Our starting design is a 67-residue, three-helix minibinder against a YceI family protein from Chitinophagaceae. Every structure and outcome here is a computed prediction, untested by experiment.

Target: MKFIAALLLCISVNTYAQKYTPVDTASKVHFVIKNFGINTGGDFSGLKGDISFSADNPAACSFNVSVEASTIDTDNSMRDKSLAEEEYFDAAKFPLITIVSTKIEKTNKTAAGFYYFTGNLTIKGVTKSISFPFQVKEEKNGLLFTGSFEINRMDFGLGEQSIVLGNQVAVTLSVFAKKN

Starting design: KLYKLMFDFKQFLKQFEKEDIEDYIEELQEEFAEEVDDDYDDDEKEEIFAKVFAKYRKKLLKIKEKK

Structure prediction before any mutation:
């Protein structure tokens, strides 16, 4: 009896975070790259995963979310097919693009909703650490997470070096997650 | 479509060594980006790209003639 009570007290106070499920149709995973010197963009979908979030306890927060590489949509079906092949995303072999948090930090003590993400991004079987600021807004039935970061596509083996296609890819995330 | 023109020009570039064309491609990209407004639709961007493409295609073919 006493051991069980002590164990429950240690677990329940400092590690709890509300669980959320991302809603693909209310979310956007967008990227932009330079092609011939102008911006070209696309989206990924099939967003799924597990989110634990506590506004006042960053240490209890975790994100383990993915999109499906085969859902790449640049508004051109011929380009989308090419991007899903071995030279680029190789979606048949690497179906998921995944981000997994390792550390969440609060970045503003006076304004609510400002955080710093650190975690691992996996694309095409290559895992790289990324960090970026993000914001959280309360919505009617969940939370809206927004943030952005840049990657170098060459670090993940996404195509070859090109004189006309840029290396830097700007990623913009708008993830709505419904309260479980 | 703009992507089709870009793809076709990218295929055309494969006949050249990167070192021979880098300066022309940089000029092409600067000229294209200078004439394109982000508010333009794909048809407007396509028209601009076609004009820039024709100009630089001629310049690049002169490189082949000199080799």
């Amino acid at each position: 009896m006493k051991f069980i009570a002590a164990l429950l007290l240690c677990i329940s106070v400092n590690t709890y975070a509300q669980k959320y499920t991302p809603v693909d149709t209310a979310s956007k995973v967008h990227f932009v790259i330079k092609n011939f010197g102008i911006n070209t963009g696309g989206d990924f979908s099939g967003l799924k995963g597990d989110i634990s979030f506590s506004a006042d306890n960053p240490a209890a927060c975790s994100f383990n979310v993915s999109v499906e590489a085969s859902t790449i949509d640049t508004d051109n079906s011929m380009r989308d097919k090419s991007l899903a092949e071995e030279e680029y995303f190789d979606a048949a072999k690497f179906p998921l693009i995944t981000i997994v948090s390792t550390k969440i930090e609060k970045t503003n003590k006076t304004a609510a909703g400002f955080y710093y993400f650190t975690g691992n991004l996996t694309i095409k079987g290559v895992t790289k650490s990324i960090s970026f600021p993000f914001q959280v807004k309360e919505e009617k039935n969940g939370l809206l997470f927004t943030g952005s970061f840049e990657i170098n596509r060459m670090d993940f083996g996404l195509g070859e070096q090109s004189i006309v296609l840029g290396n830097q890819v700007a990623v913009t995330l708008s993830v709505f997650a419904k309260k479980n | 479509k703009l992507y089709k023109l870009m793809f076709d020009f990218k295929q055309f570039l494969k006949q050249f060594e990167k070192e021979d064309i880098e300066d022309y491609i940089e000029e092409l990209q600067e000229e294209f980006a200078e004439e394109v407004d982000d508010d333009y639709d794909d048809d407007e961007k396509e028209e601009i790209f076609a004009k820039v493409f024709a100009k630089y295609r001629k310049k690049l073919l002169k490189i082949k003639e000199k080799k």

The binder's M6, F9, Q29, F32 and F49 gather around target F36, while its M6, F32 and V36 touch target I38. Binder Q29 also hydrogen-bonds to the target backbone at G37 and I163. Binder I21 and I25 lie against target I163, binder K10 against target V164, and binder Y3 against target R79. Each round makes replacements in the working design, the best binder so far.

## Round 1: I25Y and Q29D

Problem: What is your verdict on I25Y with Q29D: a help, a hindrance, or neither?

Solution: A predicted hindrance, so we keep the starting design. Both original residues touch target I163, but the variant cannot be placed reliably. Tyrosine may crowd the site, or the shorter, charged aspartate may lose glutamine's backbone hydrogen bonds.

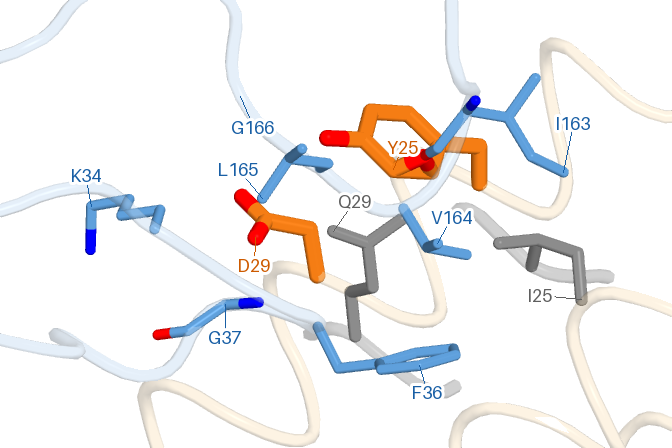
I25Y and Q29D near target F36, G37 and I163, with old side chains gray, new ones orange and target residues blue. These views use one predicted model apiece and draw its polar contacts as dashes; the text follows the consensus of the predictions, so the two can differ.

## Round 2: K1N

Problem: Would K1N count as an affinity-maturing change?

Solution: Yes, predicted affinity improves, and K1N joins the working design. Lysine has no lasting contact, whereas asparagine rests against target M78, perhaps because a short, neutral side chain settles there more easily. Contacts shift elsewhere too: binder Y3 gains a hydrogen bond to target S82, while binder Q29 loses its bond to target I163.

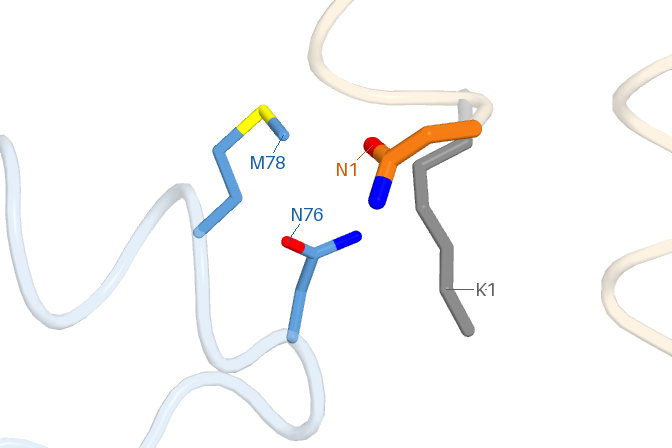
K1N near target N76 and M78, with the old binder overlaid on the new pose.

## Round 3: F9R and V36F

Problem: True or false: F9R with V36F changes binding very little.

Solution: False; predicted binding deteriorates sharply, and neither is kept. Binder F9 and V36 normally cover target F36 and I38, respectively, and the variant finds no convincing fit. Burying arginine's charge is probably costly, though the extra bulk at binder position 36 could also matter.

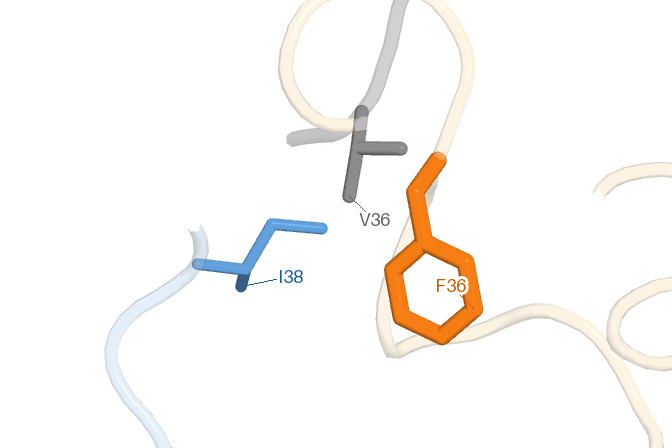
Binder replacement V36F beside target I38.

## Round 4: L28K and F32W

Problem: Say we engineer L28K and F32W into helix 2. Gain, loss, or no real change?

Solution: A large predicted loss, so both are dropped. In the working design both residues touch target F36, and binder F32 also meets target I38. The variant's placement is uncertain. Charge beside this hydrophobic patch, an oversized ring, or both may be responsible.

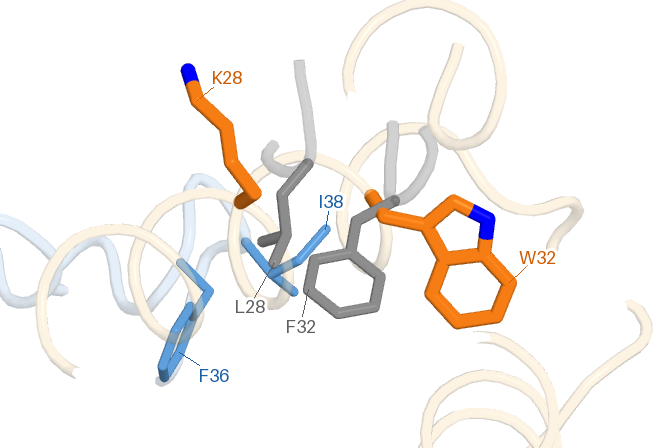
L28K and F32W near target F36 and I38, with the variant overlaid on the earlier pose.

## Round 5: F32N

Problem: Is F32N a help, a hindrance, or neither?

Solution: A help to predicted binding, and we carry it forward. Phenylalanine lies against target F36 and I38, whereas asparagine hydrogen-bonds to the backbone of target F36. Binder Q29 also regains its bond to target I163. Even a hydrophobic residue has a polar backbone, and satisfying it may offset losing the ring.

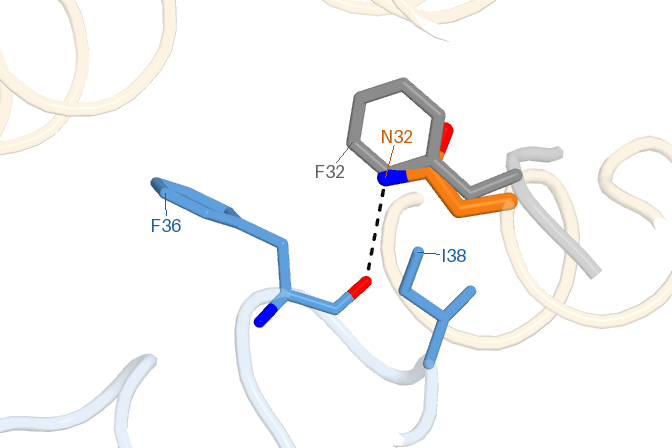
F32N beside target F36 and I38.

## Round 6: M6Q and A54K

Problem: Would M6Q with A54K mature affinity?

Solution: Yes, modelled affinity rises, and both stay. Methionine touches target N35 and F36; glutamine keeps the F36 contact and uses its amide to hydrogen-bond with N35. Binder N1 also gains a bond to target N76. Position 54 makes no regular contact before or after, so M6Q is the likelier contributor, but the pairing leaves that unproven.

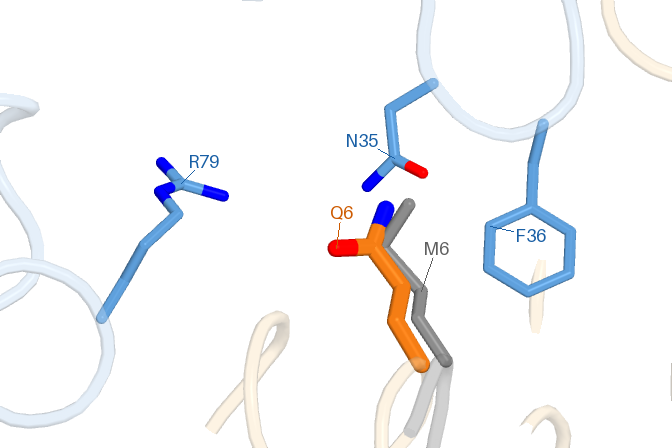
M6Q near target N35, F36 and R79.

## Round 7: E26N, N32F and D42E

Problem: True or false: E26N, N32F and D42E together leave binding much the same.

Solution: False; computed binding improves, and all three are kept. In helix 3, D42 only grazes target D75 and N76, while the longer glutamate hydrogen-bonds to N76 and forms a salt bridge with target R79. Position 32 gives up its backbone bond and again lays a ring against target F36 and I38. Position 26 makes no lasting contact either way. Glutamate's reach is a plausible explanation, but we cannot tell whether restoring phenylalanine helps or costs.

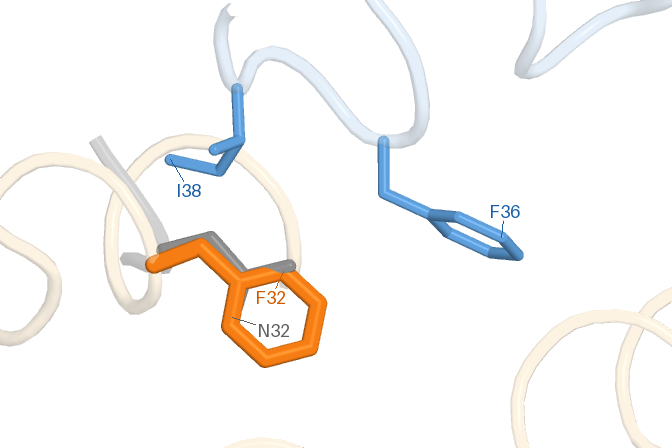
N32F beside target F36 and I38.

## Round 8: Y3L

Problem: Suppose we introduce Y3L. Gain, loss, or no real change?

Solution: A large predicted loss, so tyrosine stays. It spans target M78, R79 and S82 and hydrogen-bonds to S82. Leucine touches target N76, M78 and R79 but has no hydroxyl to offer. Binder N1 and E42 also lose their bonds to target N76, suggesting that tyrosine steadies this whole corner.

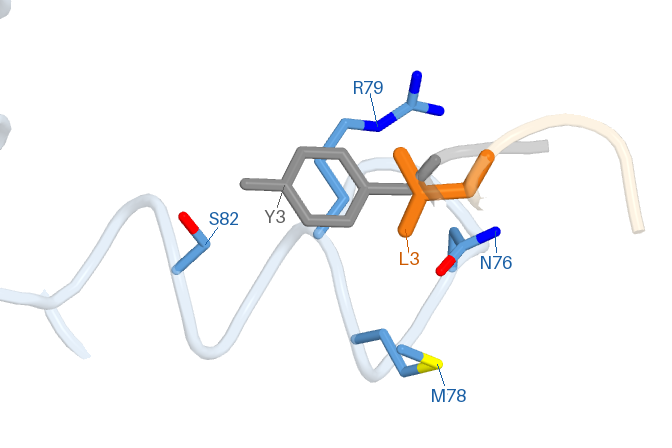
Y3L among target N76, M78, R79 and S82.

## Round 9: Q29N and L60I

Problem: Your verdict on Q29N with L60I: help, hindrance, or neither?

Solution: A hindrance to modelled binding, and we keep neither. Asparagine still touches target F36 and G37 but lacks the bond to the G37 backbone, perhaps because it is one carbon shorter. Position 60 does not engage the target in either form, though it could affect helix 3.

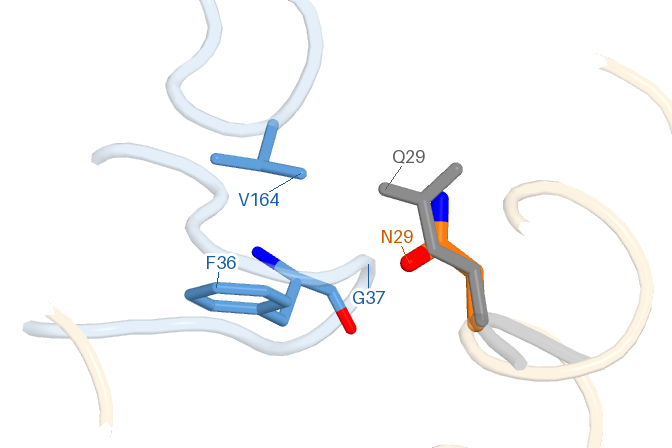
Q29N near target F36, G37 and V164.

## Round 10: Y3W and Q29Y

Problem: Would you call Y3W with Q29Y affinity-maturing?

Solution: No, predicted affinity erodes severely, and the pair is discarded. The original residues hydrogen-bond to target S82 and G37, respectively, and no dependable arrangement emerges for the variant. Larger rings may disrupt both bonds, but we cannot divide the blame.

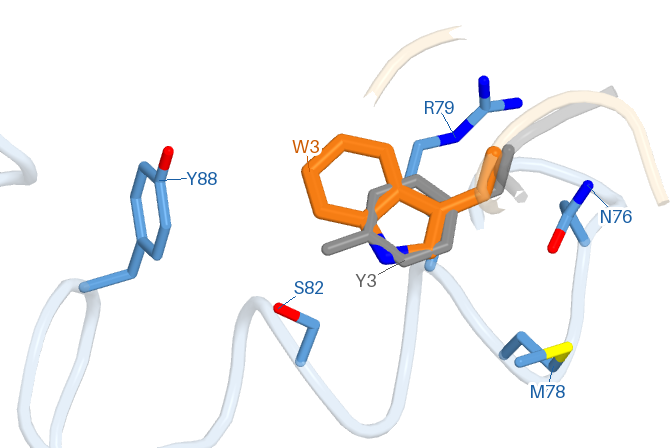
Y3W near target N76, M78, R79, S82 and Y88.

## Round 11: Q29N

Problem: True or false: Q29N alone changes binding very little.

Solution: False; predicted binding deteriorates, so glutamine stays. Again the contacts with target F36 and G37 survive while the backbone bond disappears, and an added contact from binder L28 to target F36 evidently does not compensate. The shorter amide is a setback even without L60I.

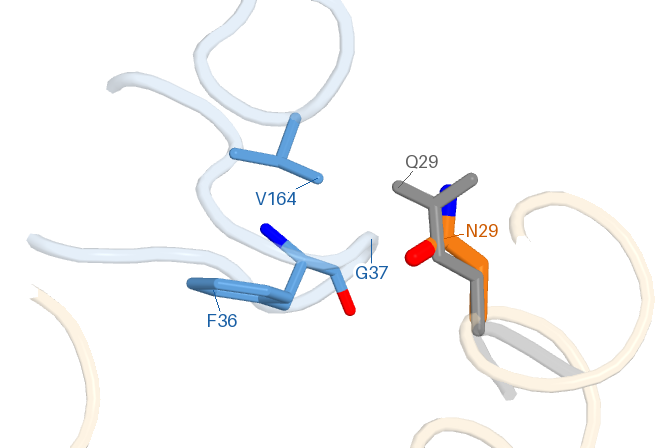
Q29N beside target F36, G37 and V164.

## Round 12: K4L and I25V

Problem: Say we build in K4L and I25V. Gain, loss, or no real change?

Solution: A predicted loss, and both are set aside. Leucine settles against target M78, which lysine only brushes, and valine keeps isoleucine's contact with target I163. Further contacts appear elsewhere, so the contacts do not explain this result.

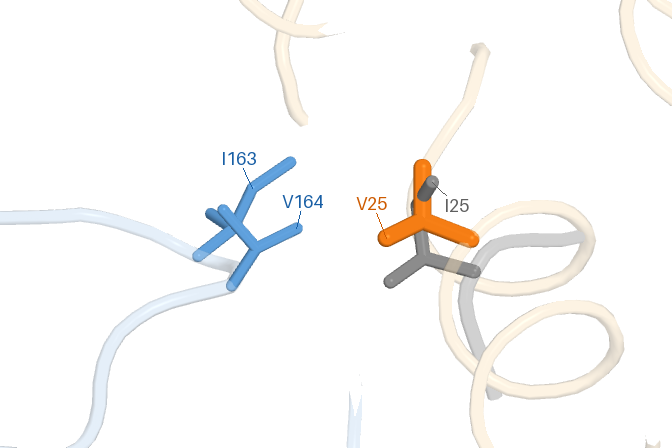
I25V near target I163 and V164.

## Round 13: Q29M

Problem: Does Q29M help binding, hinder it, or neither?

Solution: It hinders predicted binding and is not kept. Methionine touches target F36 and G37 and adds V164, but its side chain cannot donate a hydrogen bond to the G37 backbone. Binder F53 also loses touch with target F36. Together with Q29N, this suggests that the position needs both length and an amide.

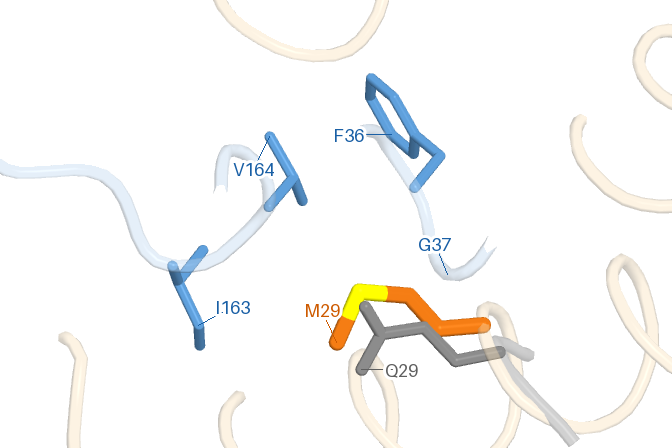
Q29M among target F36, G37, I163 and V164.

## Round 14: L2S

Problem: Is L2S an affinity-maturing replacement?

Solution: No, expected affinity falls steeply, and leucine stays. Either residue only skims target N76, so direct contact explains little. However, binder E42 loses its salt bridge with target R79. Leucine may support the start of helix 1 and its surroundings in a way that small, polar serine cannot.

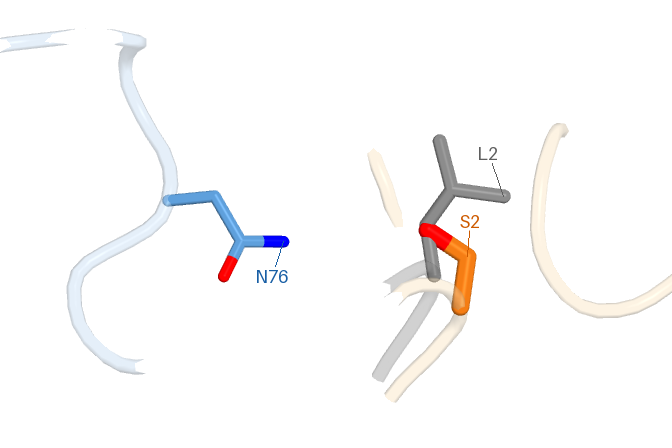
L2S beside target N76.

## Round 15: N1A

Problem: True or false: N1A makes little difference to binding.

Solution: False; computed binding deteriorates greatly, so we retain asparagine. Alanine loses both the hydrogen bond to target N76 and the contact with target M78. The bonds from binder Y3 to target S82 and from binder E42 to target N76 vanish too, suggesting that these interactions support one another.

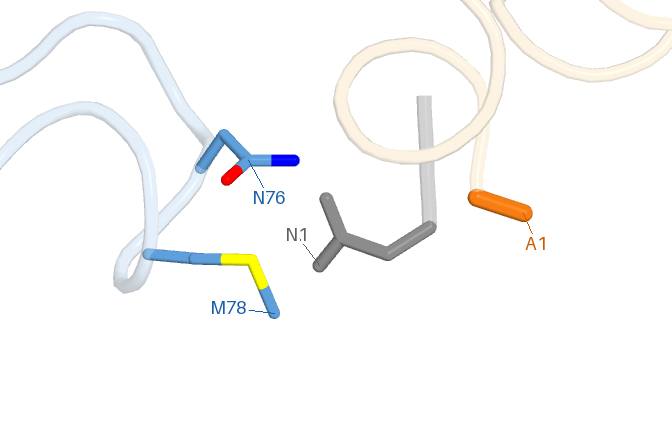
N1A near target N76 and M78.

## What this target wants

The best design overall is the working design from round 7, predicted to bind far better than the start. It carries K1N, M6Q, E26N, D42E and A54K, with position 32 back at phenylalanine.

Final design: NLYKLQFDFKQFLKQFEKEDIEDYINELQEEFAEEVDDDYDEDEKEEIFAKVFKKYRKKLLKIKEKK

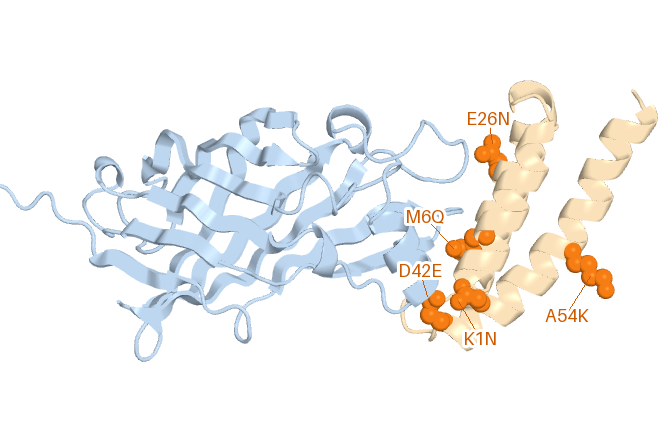
The final complex, with the target pale blue, the binder pale orange and side chains that differ from the start as orange spheres.

In this confidently modelled interface, the predictions favor a hydrophobic cradle: binder F9, F32, F49 and F53 around target F36, binder F32 and V36 against target I38, and binder I25 against target I163. Position 32 also accepts an asparagine that bonds to the target backbone.

Around that cradle, they favor polar side chains with the reach to meet their partners. The clearest cases are binder N1 for target N76, binder Y3 for target S82, and binder Q29 for the target G37 backbone. Binder Q6 for target N35 and binder E42 for target N76 and R79 fit the pattern, although neither is tested alone.

The predictions argue against shortening Q29 or removing its amide, stripping the hydrogen-bonding groups from binder positions 1 and 3, and putting serine in place of binder L2, however little that leucine touches. Added charge or bulk around the cradle also looks unfavorable, though that evidence comes only from paired replacements.